# Substitutions in a minibinder against NADH-quinone oxidoreductase subunit 2

Our target is NADH-quinone oxidoreductase subunit 2 from Lachnospiraceae.

Target sequence: MKEEIREIIDYYSKQRNPQEQENIVAMLREIQEAEGCITMKVQEEAAEALGVKPSVLSCIIKRYPSLKEVDYAHEMVLCTGKSCQCKNSMEILDMVRKEFGISKDGISADGSFHLTTRNCLKQCRTSPNMLLDGELYANLTKEKVISLLEKRR

Starting minibinder: SKRKRLIMRYVFNPLRKFVVGFIKNRSDLNIEKLLKEVEPKALDLMDKIMLKDFGKEMSPKDKKSFLKRLEKLVKDEVKDRNQ

In silico complex, binder last:
């Protein structure tokens, strides 16, 4: 989980009335500003920190049209840049799409992952690379990627 | 930076309750009109908080970021008003 998201959760958990709806909404807005959406993993950690059931956060998000909930636990960014000379990244991309049933929206069939691609992660020397929940994994093979993803299903 | 994010959060959060109340009591929810009324007051309060609690003025870059966040808040609160 990103350091900025941890900072946000910590700040709002220390407010005078952390479980109050206005405090929860303020926290969720800031999380969404930072990540673009509110993932299930972030909701679980925020709920624990605030001392509320995860269903409280889900209920609030559903009532607030400006808040976007996503139904996946992990974010995966695979480097596929031609300028980075990532020869095997396309084979890995095709394998992940097939083996995990990646939809048009980039979400795996079991809902565990959201897959996106980028042209460059600025680590071309260790290609192929990916970010998995913001952590860099380098020198990837199909087998290494399968292992990393299976550990998080 | 982490310190800049904490300062921005510290300055912005006292204003959230004001903005929510301002929008809740309005019959006309034109975004441009709301921002023209809210932005000068929000900037004045932000400047006062910065001088009082940090002894300095917010940089032009940070003021631009503050105004962008304020605009987003106003749009979101209008969208969510019936909650």
């Amino acid at each position: 989980m990103k350091e900025e998201i941890r900072e946000i959760i910590d700040y709002y958990s220390k407010q005078r009335n952390p479980q109050e709806q206005e405090n929860i909404v303020a926290m969720l807005r800031e999380i969404q500003e930072a990540e673009g959406c509110i993932t299930m993993k972030v909701q679980e950690e925020a709920a624990e920190a605030l001392g509320v059931k995860p269903s409280v956060l889900s209920c609030i998000i559903k009532r607030y049209p400006s808040l976007k909930e996503v139904d996946y636990a992990h974010e995966m960014v695979l480097c596929t840049g031609k300028s980075c000379q990532c020869k095997n990244s396309m084979e890995i991309l095709d394998m992940v799409r097939k083996e995990f049933g990646i939809s048009k929206d980039g979400i795996s069939a079991d809902g565990s992952f959201h897959l996106t691609t980028r042209n460059c992660l600025k680590q071309c020397r260790t290609s192929p690379n990916m970010l998995l929940d913001g952590e860099l994994y380098a020198n990837l093979t199909k087998e290494k990627v399968i292992s990393l993803l299976e550990k998080r299903r | 930076s982490k310190r800049k994010r904490l300062i921005m959060r510290y300055v912005f959060n006292p204003l959230r309750k004001f903005v929510v109340g301002f929008i809740k009591n309005r019959s006309d929810l034109n975004i441009e009109k709301l921002l023209k009324e809210v932005e000068p007051k929000a900037l004045d309060l932000m400047d006062k908080i910065m001088l009082k609690d940090f002894g300095k003025e917010m940089s032009p870059k940070d003021k631009k970021s503050f105004l962008k966040r304020l605009e987003k808040l106003v749009k979101d609160e209008v969208k969510d008003r019936n909650q």

Every structure and every change in binding we discuss is predicted, not measured.

## Round 1: I31V

We begin with I31V in the binder's second helix, where the isoleucine has no lasting contact with the target. Computed binding is essentially unaltered. Valine makes no lasting contact either, so the missing methyl group probably matters little. The starting design remains our parent, the best design so far.

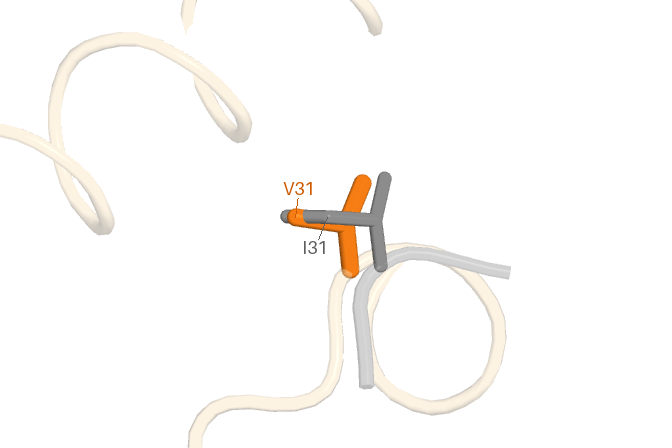
Binder substitution I31V, with the old side chain gray and the new one orange; target residues, blue in these close-ups, are too distant to appear here. The close-ups each come from a single predicted structure, whose polar contacts are dashed; only those that persist from model to model count as bonds in the text.

## Round 2: K17S and E77P

Now we pair K17S in helix 1 with E77P in helix 3. The lysine grazes target E22, and the glutamate forms a salt bridge with target R29. The interface is predicted to become much weaker, and the binder cannot be placed reliably. Proline may disrupt helix 3, though we cannot separate the two substitutions. We keep neither.

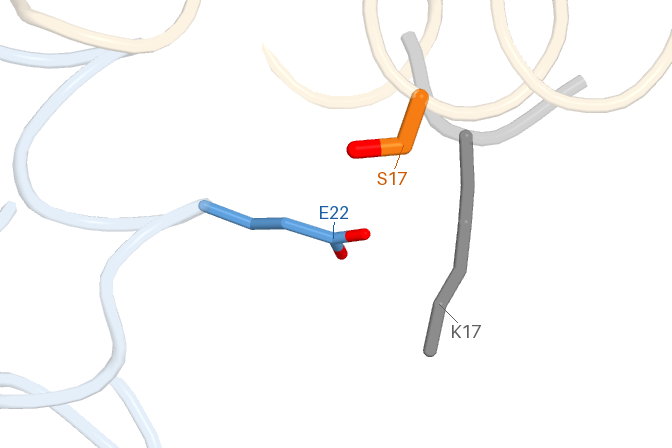
Binder K17S near target E22, with the variant overlaid on the parent's pose.

## Round 3: R69E

R69E reverses a charge in helix 3, where the arginine forms a salt bridge with target E33. In the prediction, this binder badly underperforms the parent. No trustworthy pose emerges, plausibly because glutamate is repelled by the target's E30 and E33. Arginine stays.

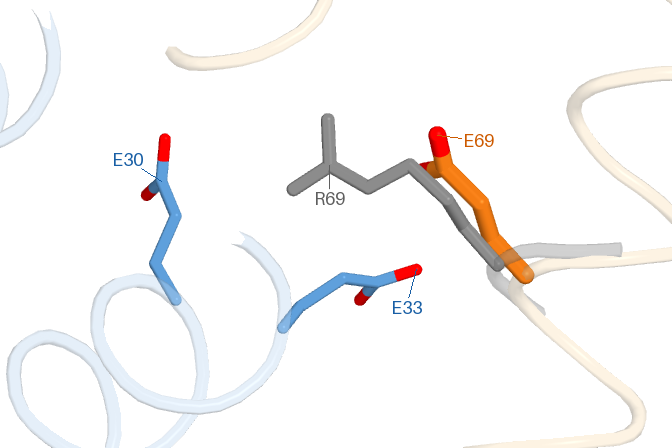
Binder R69E beside target E30 and E33.

## Round 4: F12Y

F12Y adds a hydroxyl to a helix 1 ring that has no consistent target contact. The substitution stabilizes the modelled complex. Yet the tyrosine has no consistent partner on the target either, so the contacts don't explain the gain. We carry F12Y forward.

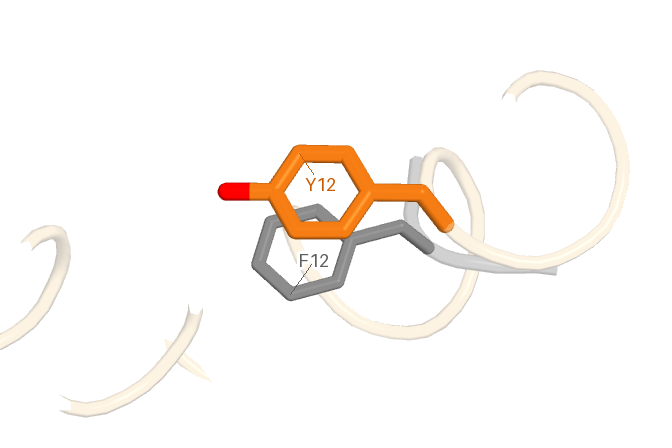
Binder F12Y, with no target residue near enough to draw.

## Round 5: Y10A and R16H

Staying in helix 1, we combine Y10A and R16H. The tyrosine has no regular target contact, while the arginine forms a salt bridge with target E22 and rests against A26. The pair gives tighter computed binding.

Binder H16 fits against target V25 and A26 and hydrogen-bonds to R29, while binder A10 just brushes target Y11. Binder R9 and N13 now reach target Y12, and the binder's own Y12 meets target E30. Binder R69 and D76, however, lose their salt bridges to target E33 and R29, respectively.

A compact, mostly neutral histidine may suit the neighborhood of target R29 better than another arginine, but either substitution could be responsible. Both enter the parent.

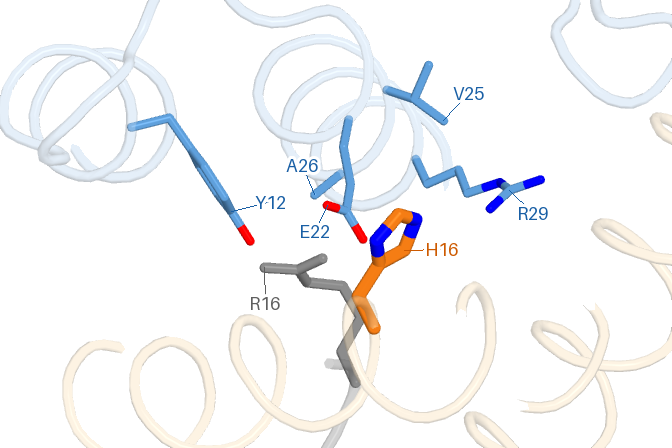
Binder R16H among target Y12, E22, V25, A26 and R29.

## Round 6: D80S

Next comes D80S in helix 3. The aspartate forms a salt bridge with target R29, lies against target Y64, P65 and S66, and hydrogen-bonds to both the backbone and side chain of S66. Under D80S, the interface is expected to become far weaker.

Serine retains only the Y64 contact, and the binder shifts, bringing its S1 to target E4 and its K4 to target E33. Presumably one hydroxyl cannot replace a carboxylate that holds an arginine and a loop at once. We keep D80.

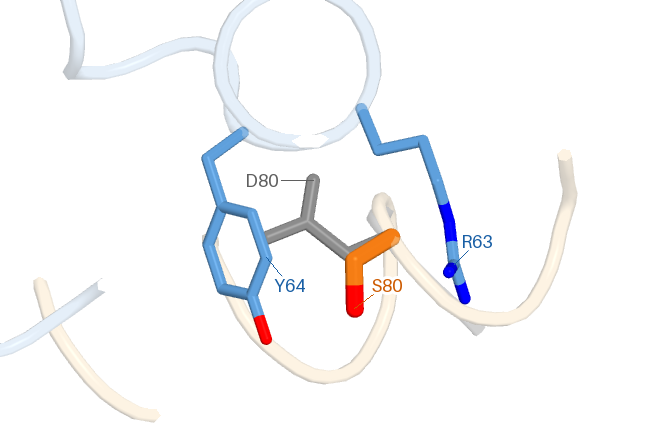
Binder D80S near target R63 and Y64, with the parent overlaid on the new pose.

## Round 7: K79E

Next door, K79E replaces a lysine that leans on target P65 and S66. The binder is predicted to perform like the parent. Glutamate touches the same two residues, suggesting that this contact depends little on charge. The parent stands.

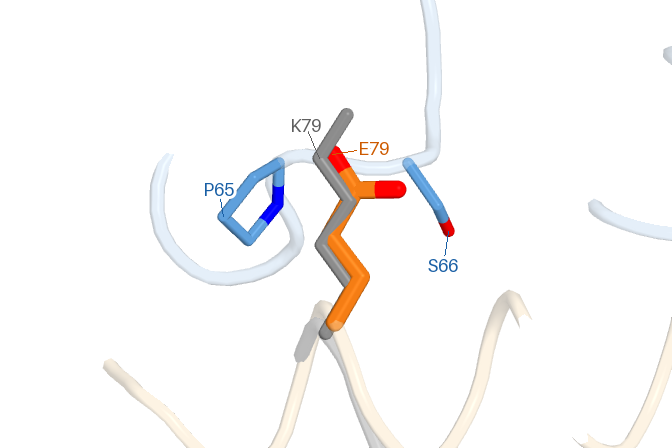
Binder K79E against target P65 and S66.

## Round 8: P14E

P14E removes a helix 1 proline with no persistent target contact. This leaves the modelled complex about as stable as before. Glutamate finds no partner, and three contacts disappear elsewhere, including binder N13's hydrogen bond to target Q15. Those losses might offset any benefit to the helix. We retain proline.

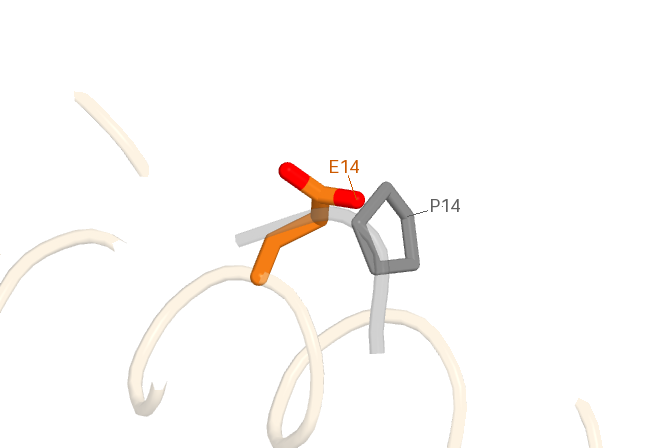
Binder P14E, with no target residue within drawing range.

## Round 9: N13L

With N13L, we replace a helix 1 asparagine that touches target Y11 and Y12 and hydrogen-bonds to Q15. Computed binding comes out about the same.

Leucine sits against target Y12 and Q15, and binder R69 regains its salt bridge to target E33. New contacts may compensate for the lost hydrogen bond, but we do not adopt the substitution.

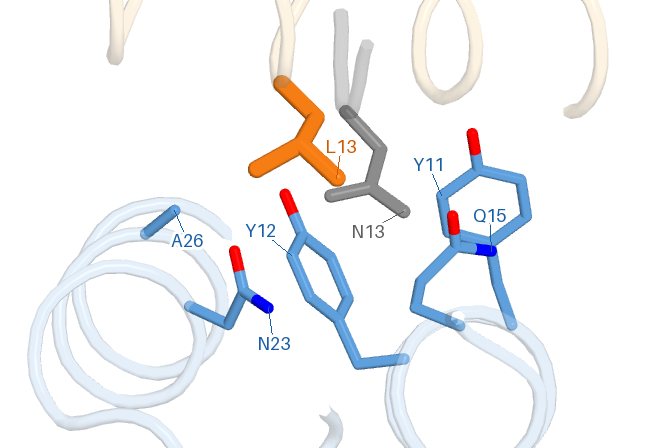
Binder N13L among target Y11, Y12, Q15, N23 and A26.

## Round 10: R9K and Y12K

R9K and Y12K put two lysines into helix 1. Binder R9 spans target E7, I8, Y11 and Y12, with a salt bridge to E7, and binder Y12 touches target E30. The predicted interface weakens greatly.

There is no dependable pose to inspect. Lysines may be poor replacements for a flat guanidinium group and an aromatic ring, although we cannot apportion the damage. Both are dropped.

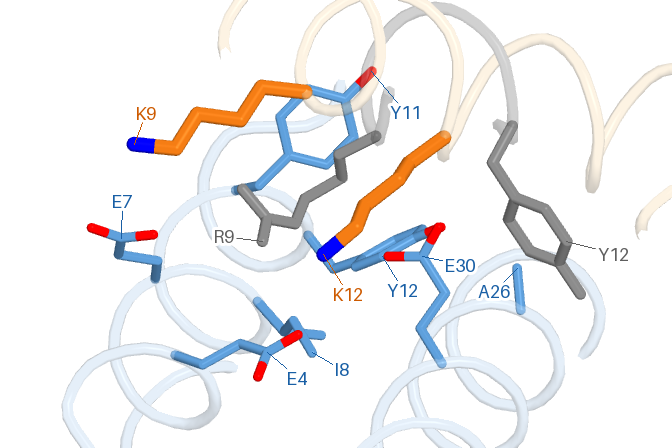
Binder R9K and Y12K with target E4, E7, I8, Y11, Y12, A26 and E30.

## Round 11: V20Q

Farther along helix 1, V20Q changes a valine that only skims target E22 and R29. The modelled binder underperforms the parent.

Glutamine still skims E22, and binder H16 comes to rest against target R29. These small differences offer no clear explanation. Valine stays.

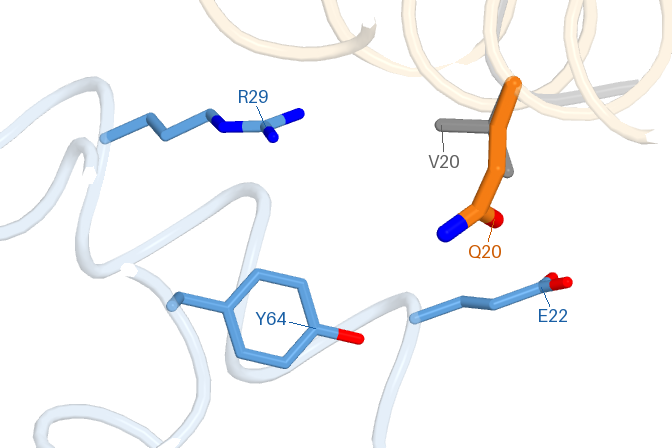
Binder V20Q near target E22, R29 and Y64.

## Round 12: K72Y

K72Y puts a ring in helix 3, where the lysine makes only glancing contact with target E33. The substitution severely destabilizes the predicted complex.

Tyrosine finds no stable partner, and the binder moves, its R9 losing target I8 and Y12, as also happens under D80S. Lost positive charge or added bulk could be responsible, so even a marginal contact position deserves care. We keep K72.

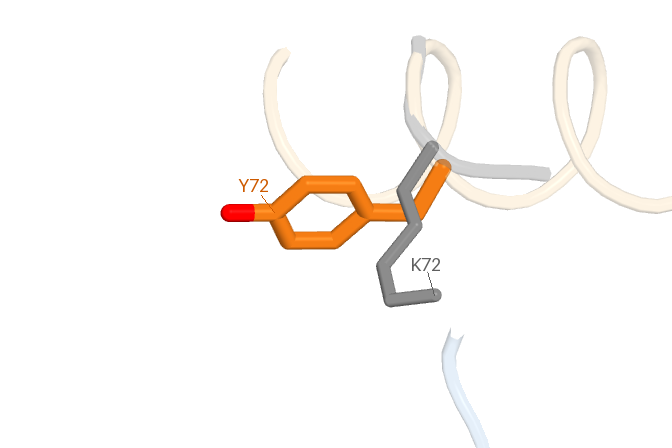
Binder K72Y, with the parent overlaid on the new pose and no target residue close enough to show.

## Round 13: R5Y and K17Y

Here helix 1 receives R5Y and K17Y. The arginine touches target E4 and forms a salt bridge with E7, and the lysine lies against target E22. Computed binding is much weaker.

Binder Y5 still touches target E4 and E7, while binder Y17 contacts target E22 and hydrogen-bonds to the backbone of N23. The rings find partners, then, but probably cannot make up for two positive charges removed from an acidic surface. The parent stands.

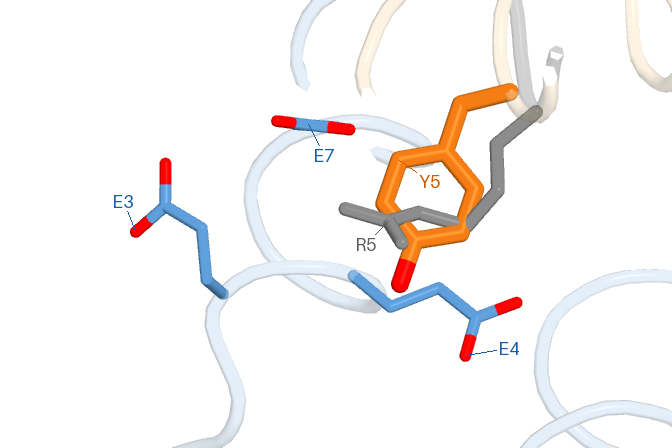
Binder R5Y beside target E3, E4 and E7.

## Round 14: R5F and R9K

R5F and R9K replace both helix 1 arginines that form salt bridges with target E7. The first also touches target E4, and the second target I8, Y11 and Y12. The interface is predicted to become weaker.

Binder F5 lies against target E4, E7 and I8, but binder K9 holds only target Y11. Losing both salt bridges and much of position 9's reach is a likely cause. Neither substitution is kept.

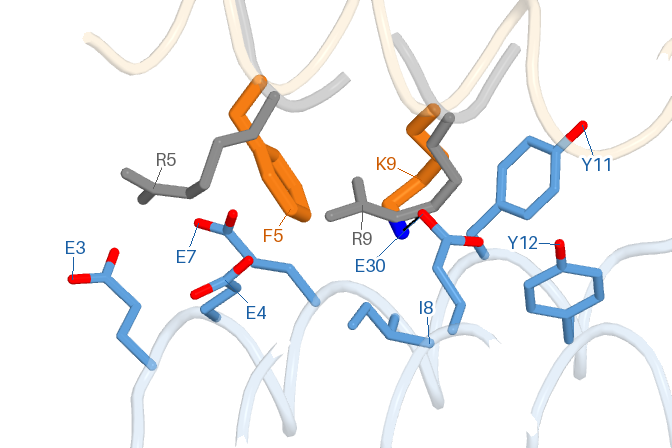
Binder R5F and R9K with target E3, E4, E7, I8, Y11, Y12 and E30.

## Round 15: A10V and H16Q

A10V and H16Q revisit two helix 1 positions. The alanine brushes target Y11, and the histidine contacts target V25 and A26 and hydrogen-bonds to R29. In the prediction, this binder falls short of the parent.

Valine also just brushes Y11. Glutamine keeps the A26 contact and hydrogen-bonds to target Y12 and the A26 backbone, but gives up V25 and R29. Histidine's ring may fit better, though valine could share the blame. We retain A10 and H16.

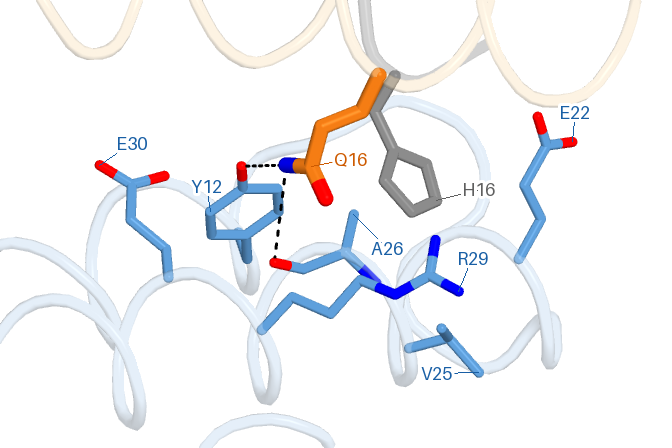
Binder H16Q among target Y12, E22, V25, A26, R29 and E30.

## Round 16: K17E

Now K17E reverses the charge of the helix 1 lysine resting on target E22. This strongly destabilizes the modelled complex, leaving no credible pose. Repulsion between the two glutamates is the natural inference, and the lysine stays.

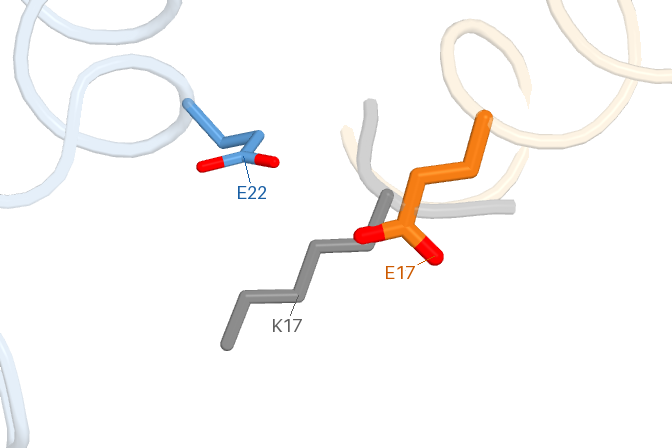
Binder K17E beside target E22.

## Round 17: K17H

K17H places histidine at that same contact with target E22. Computed binding is about level with the parent's.

Histidine touches E22 and hydrogen-bonds to it, and binder R69 recovers its salt bridge to target E33. Position 17 apparently can manage without a full positive charge. With no clear gain, we keep K17.

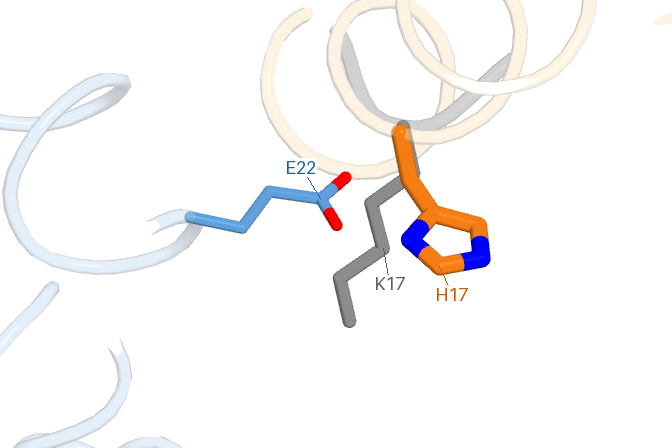
Binder K17H beside target E22.

## Round 18: N13H and E77Q

We pair N13H in helix 1 with E77Q in helix 3. The asparagine contacts target Y11 and Y12 and hydrogen-bonds to Q15, while the glutamate forms a salt bridge with target R29. The interface is expected to become stronger.

Binder H13 lies against target Y11, Y12 and Q15 and hydrogen-bonds to E22, and binder Q77 holds target R29 through a hydrogen bond. Binder H16 also gains a hydrogen bond to target E22, and binder R69 pairs with target E33 again.

Histidine may help by combining ring packing with polar contact, but neither substitution is tested alone. Both join the parent.

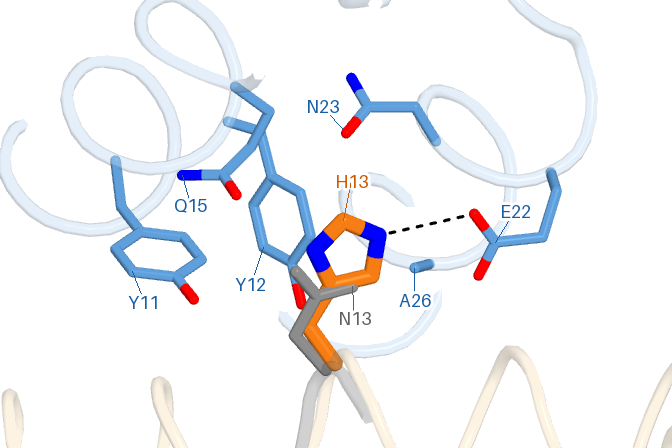
Binder N13H among target Y11, Y12, Q15, E22, N23 and A26.

## Round 19: R9M and Q83R

R9M changes helix 1, and Q83R changes the binder's tail. In this parent, the arginine touches target I8, Y11 and Y12 and forms a salt bridge with E30, while the glutamine rests on target R63 and Y64. The pair leaves the complex's predicted stability roughly unchanged.

Binder M9 contacts target E7, I8 and Y11, and binder R83 meets target P65. Methionine's packing may stand in for the salt bridge, or the two substitutions may offset each other. We adopt neither.

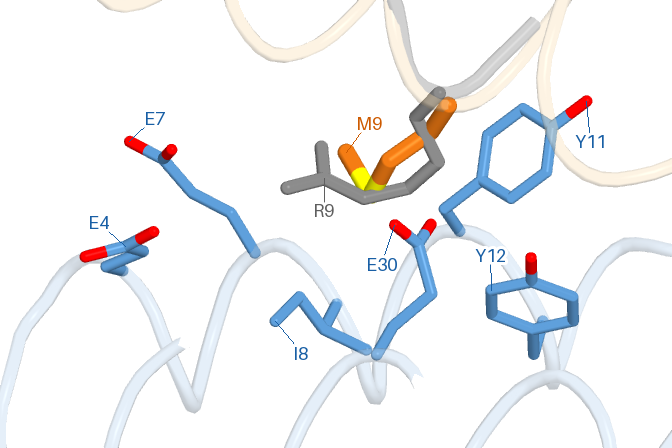
Binder R9M with target E4, E7, I8, Y11, Y12 and E30.

## Y10A, F12Y, N13H, R16H and E77Q together

Our best design is the one from round 18. It carries these five substitutions and is predicted to bind far better than the starting design, with a confidently modelled interface.

Final sequence: SKRKRLIMRAVYHPLHKFVVGFIKNRSDLNIEKLLKEVEPKALDLMDKIMLKDFGKEMSPKDKKSFLKRLEKLVKDQVKDRNQ

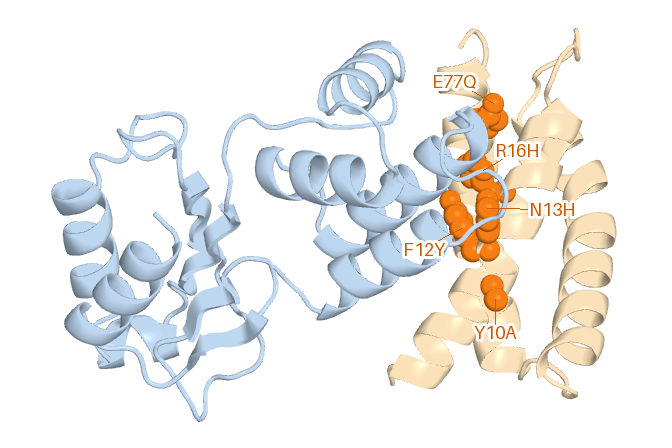
The whole final complex, with the target pale blue, the binder pale orange and the side chains changed from the start as orange spheres.

So what does this target want? Along binder helix 1, the predictions favor positive charge facing acidic residues, with binder R5 at target E7, binder R9 at target E30 and binder K17 at target E22. Position 9 also seems to need broad packing around target I8 and Y11: methionine is tolerated, whereas both lysine variants fare worse, all in paired substitutions. Position 17 accepts histidine too.

In the middle of that helix, the favored design has alanine at 10, tyrosine at 12 and histidines at 13 and 16. Those histidines pack against target Y11, Y12, V25 and A26 while hydrogen-bonding to target E22 and R29, though each arrives with a second substitution.

On helix 3, the predictions favor binder D80 as an anchor to target R29 and the loop around target S66, a hydrogen-bonding side chain at binder 77, and positive binder R69 and K72 near target E33. Binder position 79 accepts either charge.

They argue against glutamate at binder positions 17 and 69, serine at 80, tyrosine at 72 and glutamine at 20. With less certainty, because these come only in pairs, they also discourage proline at 77 and aromatic replacements for R5.